Q: The target is a DSP-PTPase phosphatase fused to NAD+ Kinase domain-containing protein from Kordiimonadaceae, possibly just one domain of it.

Target sequence: MIKNFIAAIGLSLLATVAWADDKQPLPEKVDATGFRDVLAKTGDVYISGQPTPEGLERMAKDGVKTVVSFRTPHEMNNRDIVPFDEAAKAEELGMKYVNIPLGGDHAYSPEALAEFAKVMDAAAGKTLVHCTVGWRASHAWAAYLVKYKGMDINEAAEHGRAANMGTPPMESLLGGNVSYSLPADNGDK

Starting minibinder: MYEFDEFYTYKNLLYMLAGFKMTPENRREFRRQRDAIEKEMERKAAELEAKGASEQKFAYLDQDFQVDMELLVSDWRIKLRAEEAQ

This is the structural model for those sequences.
């Protein structure tokens, strides 16, 4: 009984850490060297713009095991735009590479969000989720928090904006017919 | 006519710059640059339409246009950060 009480105190400390881990922290922008525009961290997830090969090396060293790209094959197969084979580089570094294209003829849809949720559910370590500048990735992250983590949509929108979210297309990822608070006017009158 | 993604409107792009003060001069220049990208996309879309191009060609153009708008906002964030650091 006494040892169980001491273990319960230790579990309380682990539960406090687990409690903090259960609640998704607000993304925090960090040094974006090796990434286009933004790199933001939220727990075991990085949200970013396009990584360089060196950015991927940085992610692998930090314990990232999965890279999710929301860019389309049209974008990724153009070596003038993406001057390396990202999938090959990620796999060379020991990271699983998953492409869930969004944009063009690839709908911002609940089905694409469900694919993303599958990847997140299967992920064993840290994950990098990215697109060109982090905009698509931030919307997908916010939508994931709403649908798969039960977060209030206005809170999830704040999480998305802490990375690089704009306005649409989180609504389409959630199946439409939703609304959320927008940021305060930035002086556009 | 092919419907391009709505998130590249002037107002929506401004939300991506919401953390920055925009002087009237910077706002006019940002809008001018954004409108120039849209005009070039419209010109290319007219060419595709005249050739009877496939829907995939329009989808590729939409993707190129979306990337151009994302890069415009990214470049402006760099510019505005530099101005605020002065």
């Amino acid at each position: 009984m006494i040892k169980n009480f001491i273990a319960a105190i230790g579990l309380s400390l682990l539960a406090t850490v687990a409690w903090a881990d259960d609640k998704q922290p607000l993304p925090e922008k960090v040094d974006a060297t090796g990434f286009r525009d933004v790199l933001a961290k939220t727990g075991d997830v990085y949200i970013s713009g396009q990584p360089t090969p060196e950015g991927l090396e940085r992610m692998a060293k930090d314990g990232v095991k999965t890279v999710v790209s929301f860019r389309t094959p049209h974008e990724m197969n153009n070596r003038d735009i993406v001057p390396f084979d990202e999938a090959a580089k990620a796999e060379e570094l020991g990271m699983k590479y998953v492409n869930i294209p969004l944009g063009g003829d690839h709908a911002y849809s609940p089905e694409a969000l469900a694919e993303f949720a599958k990847v997140m559910d299967a992920a064993a370590g840290k994950t990098l989720v990215h697109c060109t500048v982090g905009w698509r990735a931030s919307h997908a992250w916010a939508a994931y928090l709403v649908k798969y983590k039960g977060m209030d949509i206005n809170e999830a929108a704040e999480h998305g904006r802490a990375a690089n979210m704009g306005t649409p297309p989180m609504e389409s990822l959630l199946g439409g017919n939703v609304s959320y608070s927008l940021p305060a006017d930035n002086g556009d009158k | 006519m092919y419907e391009f993604d709505e998130f590249y409107t002037y107002k929506n792009l401004l939300y991506m710059l919401a953390g920055f003060k925009m002087t009237p001069e910077n706002r006019r220049e940002f809008r001018r640059q954004r409108d120039a990208i849209e005009k070039e996309m419209e010109r290319k879309a007219a060419e595709l339409e005249a050739k009877g191009a496939s829907e995939q060609k329009f989808a590729y153009l939409d993707q190129d246009f979306q990337v151009d708008m994302e890069l415009l906002v990214s470049d402006w964030r760099i510019k505005l950060r530099a101005e605020e650091a002065q």

A: All structures and binding changes here are computational predictions, not experimental observations.

Q: What does F7D do, in a loop near the binder's N-terminus?

A: It is predicted to weaken binding. F7 rests against the target's Y108, W135 and P168, whereas aspartate keeps no steady contact. A charged group probably suits this patch of rings poorly.

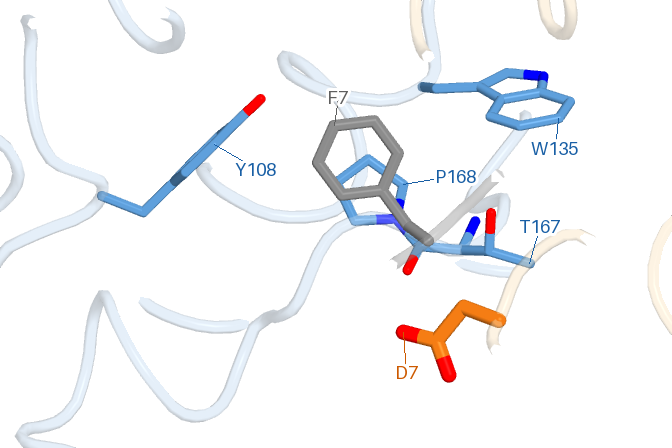
F7D beside target Y108, W135, T167 and P168, with the old side chain gray, the new one orange and target residues blue. Throughout, dashed lines are the polar contacts of just the one model drawn; the text counts only contacts that most of the models share.

Q: And D64Y, in the binder's helix 3?

A: The mutation is computed to be unfavorable. D64 hydrogen-bonds to the target's H74, while tyrosine only grazes it, and binder Y60 and Q63 also lose contacts with H74. A compact acceptor seems to suit this histidine better than a bulky ring.

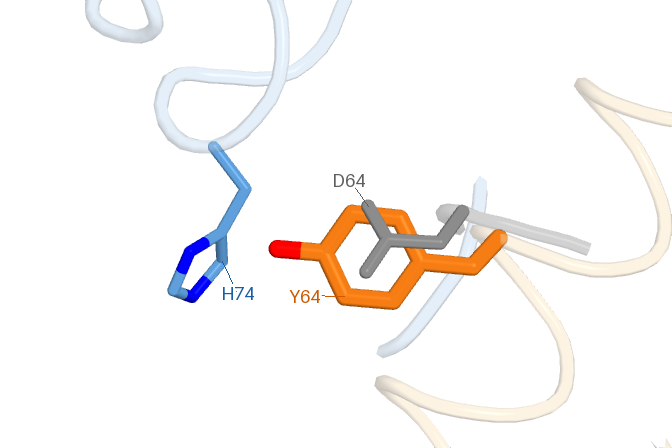
D64Y with target H74.

Q: How does the candidate with L14F, in helix 1, fare?

A: Weaker binding is predicted. Leucine and phenylalanine both merely brush the target's N186, so the contacts don't explain the loss.

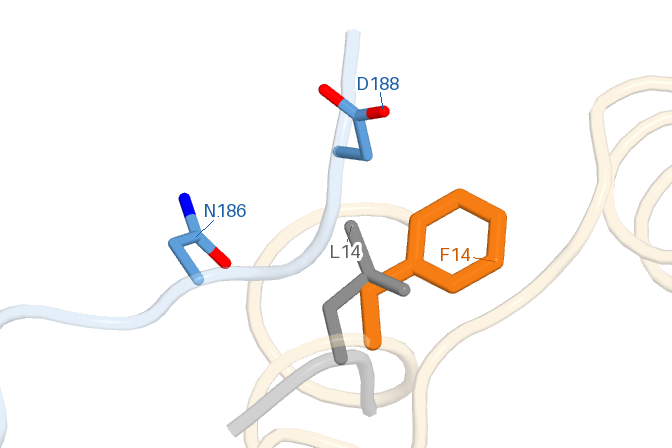
L14F with target N186 and D188.

Q: What about Y60S, in helix 3?

A: This is computed to be unfavorable. Y60 lies against the target's H74 and hydrogen-bonds to it through the binder's backbone. Serine hardly reaches H74, suggesting that the ring supplies useful packing.

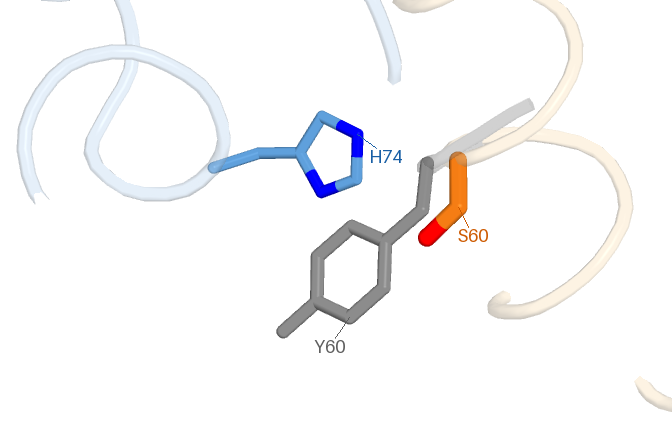
Y60S with target H74.

Q: What happens with L71Q, further along that helix?

A: It is predicted to weaken binding sharply. L71 sits against the target's T132, and with glutamine the binder has no reliable placement. The spot may need a nonpolar side chain, though the uncertain structure leaves the cause open.

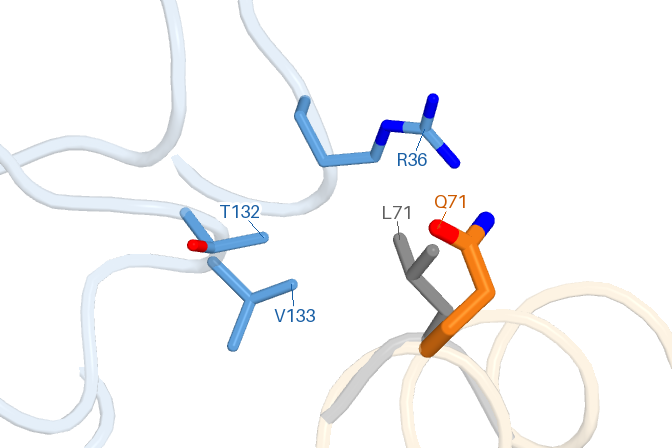
L71Q laid onto the earlier design's pose, with target R36, T132 and V133.

Q: And Q63Y, also in helix 3?

A: The computed effect is strongly unfavorable. Q63 nestles among the target's T72, H74, E75 and G103 and hydrogen-bonds to the backbone of G104. With tyrosine the complex cannot be modelled confidently, perhaps because the ring is too large for this niche.

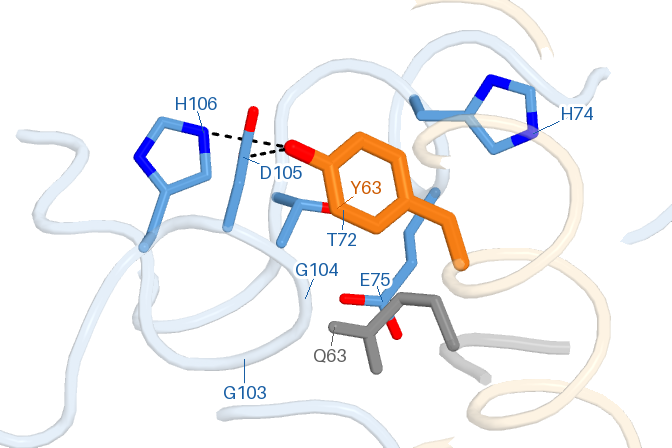
Q63Y with target T72, H74, E75 and G103 through H106.

Q: Back in the N-terminal loop, what does F7P do?

A: Predicted binding is essentially unchanged, so the parent sequence stays. Proline gives up the target's Y108 and W135 but keeps P168, and binder M16 picks up target G166. Since aspartate fares worse here, nonpolar contact with P168 may matter more than aromatic character.

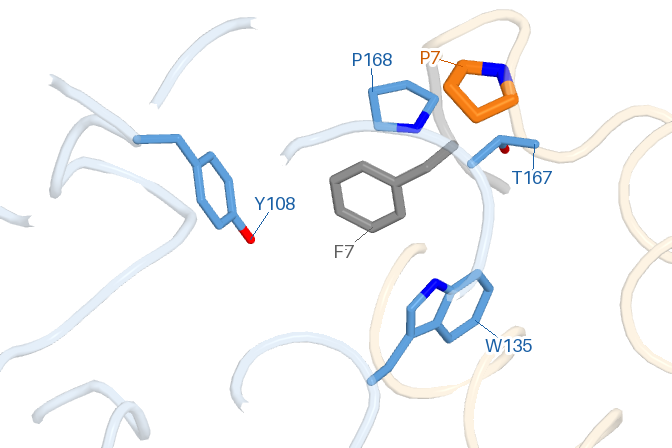
F7P with target Y108, W135, T167 and P168.

Q: How does Q63E fare?

A: It is predicted to strengthen binding, and this candidate becomes the parent sequence. Glutamate trades glutamine's hydrogen bond to the target's G104 backbone for one to T72, while fitting against H74 and G104. Binder Q66 also gains a hydrogen bond to the target's L102 backbone and contact with R136. Unlike tyrosine, glutamate preserves glutamine's size, and the new contacts apparently outweigh its closeness to the target's negative E75.

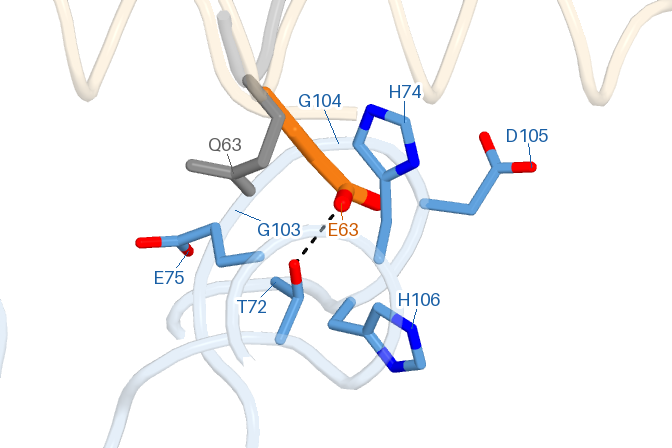
Q63E with target T72, H74, E75 and G103 through H106.

Q: What about Y2H, near the start of the binder?

A: It is computed to be neutral and is not kept. Neither side chain holds a steady contact with the target in this comparison.

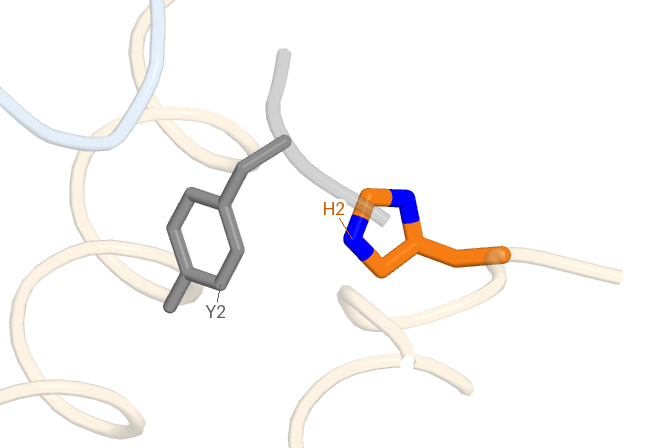
Y2H, with the old binder laid onto the new pose and no target residue near enough to draw.

Q: And Q66R, in helix 3?

A: Much weaker binding is predicted. Q66 hydrogen-bonds to the target's Y108 and L102 backbone and leans on R136. Arginine retains only a glancing touch on Y108. It probably fits that hydrogen-bond geometry poorly, and it would bring positive charge near R136.

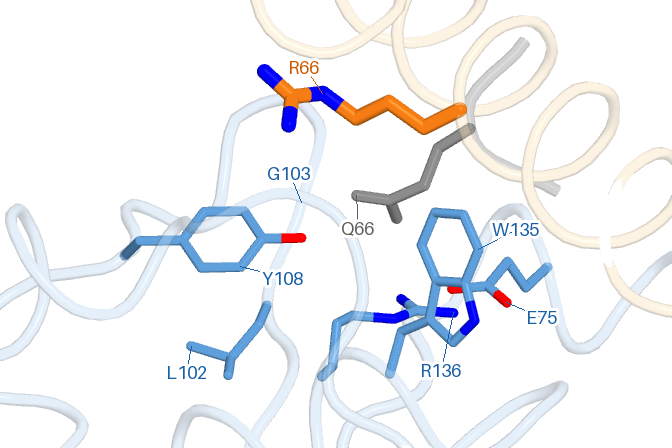
Q66R with target E75, L102, G103, Y108, W135 and R136.

Q: What does D75E do, later in the same binder helix?

A: Binding is predicted to stay about level, and the parent sequence stands. D75 forms a salt bridge with the target's R36, which the longer glutamate does not keep. Binder S74 also loses its hydrogen bond to R36, but binder L71 gains contact with that arginine, perhaps compensating.

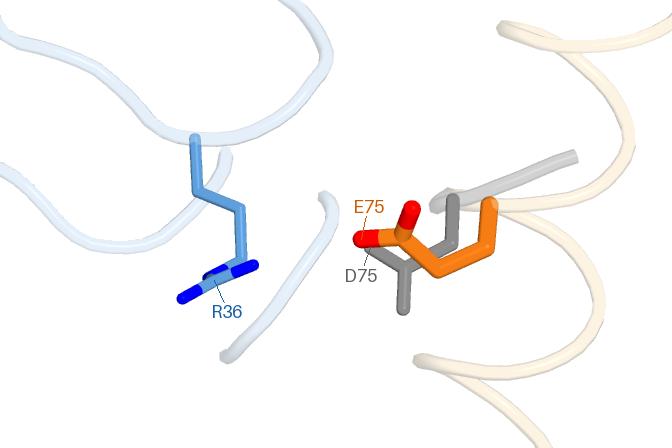
D75E with target R36.

Q: How does the candidate with N26Q, in helix 2, fare?

A: It is computed to be favorable and joins Q63E in the parent sequence. Neither amide steadily touches the target. Elsewhere, binder D62 gains contact with target G104, while binder R77 loses a hydrogen bond to target N164. Any benefit seems indirect, and the contacts don't settle its cause.

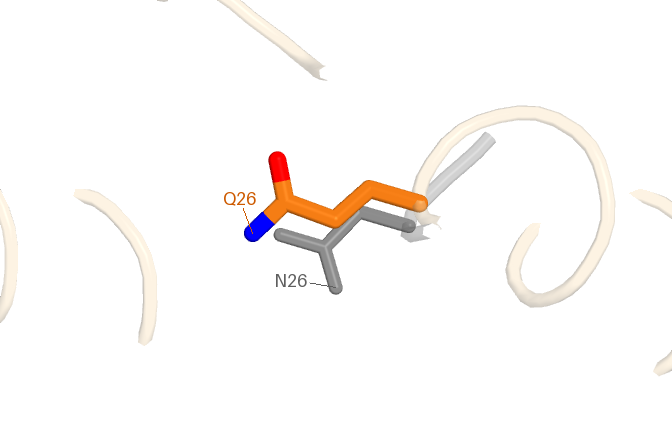
N26Q, with no target residue near enough to draw.

Q: And R27N, next door?

A: This mutation is predicted to weaken binding greatly. R27 reaches the target's G187, whereas the shorter asparagine only skims N186 and G187. Binder N12 also loses target T167, and binder D62 loses target G104. Arginine's length may help seat the binder as a whole.

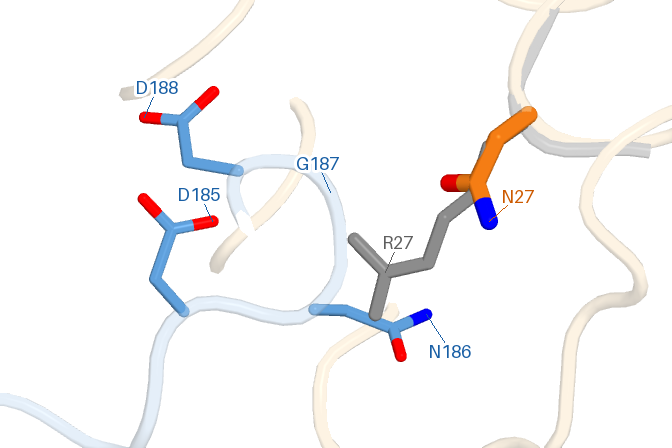
R27N with target D185, N186, G187 and D188.

Q: What happens with D62Y, in helix 3?

A: It is computed to be highly unfavorable. D62 lies against the target's G104, but tyrosine finds no lasting partner. Binder N12 and Y15 also lose target T167 and P183, respectively, suggesting that the ring disturbs the wider fit.

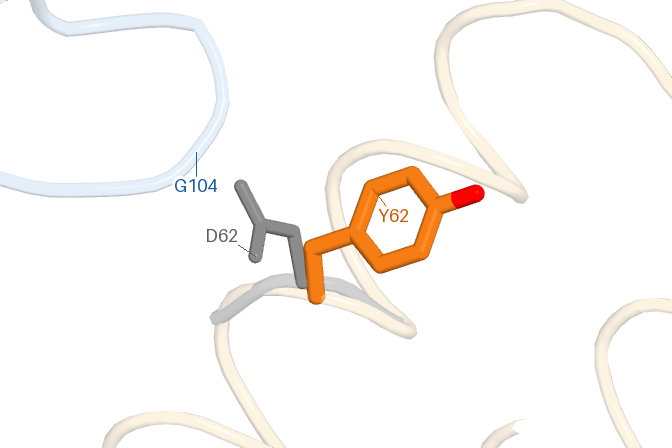
D62Y with target G104.

Q: What about D75S in the binder?

A: No appreciable change in binding is predicted, so it is not carried forward. As with glutamate, the salt bridge and binder S74's hydrogen bond to target R36 disappear, while binder L71 gains contact with R36. Both candidates suggest this salt bridge is dispensable.

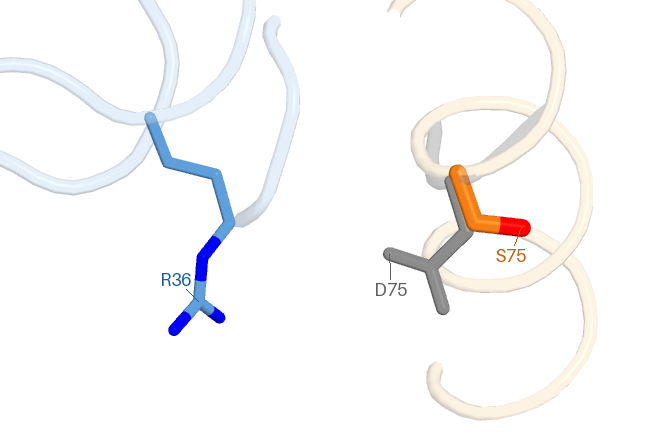
D75S with target R36.

Q: Which design comes out best overall?

A: The one carrying N26Q+Q63E, which has a confidently modelled interface and is predicted to bind far more strongly than the starting design.

Final sequence: MYEFDEFYTYKNLLYMLAGFKMTPEQRREFRRQRDAIEKEMERKAAELEAKGASEQKFAYLDEDFQVDMELLVSDWRIKLRAEEAQ

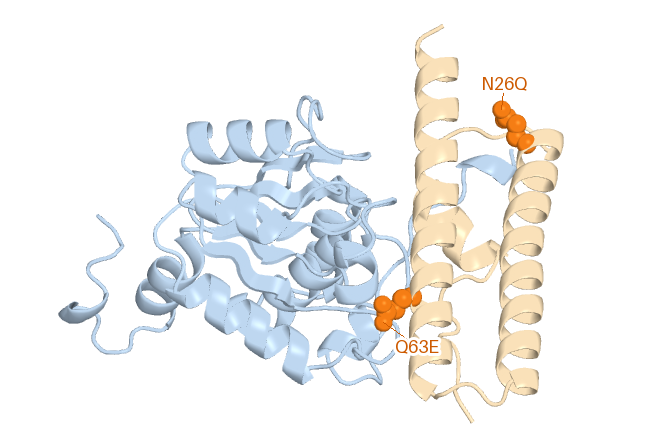
The final complex, with the target pale blue, the binder pale orange and the side chains of N26Q+Q63E as orange spheres.

Q: What does this target want from a binder?

A: The predictions favor a helix 3 with closely fitted polar groups: E63 at the target's T72, D64 at its H74, Q66 at its L102 and Y108, and D62 against its G104. They also favor an aromatic residue at binder position 60 beside target H74, and leucine at 71 against target T132. In the model, binder E70 forms a salt bridge with target R136, and binder R77 and R81 with target D37, though no mutation tests these.

Outside that helix, they favor a nonpolar residue at binder position 7 against target P168, a long side chain such as arginine at 27 reaching target G187, and, for unclear reasons, glutamine at 26 and leucine at 14. Binder positions 2 and 75 tolerate the changes tried. The predictions argue against tyrosine at 62, 63 or 64, arginine at 66, glutamine at 71, aspartate at 7, and shortening the side chain at 27 or 60.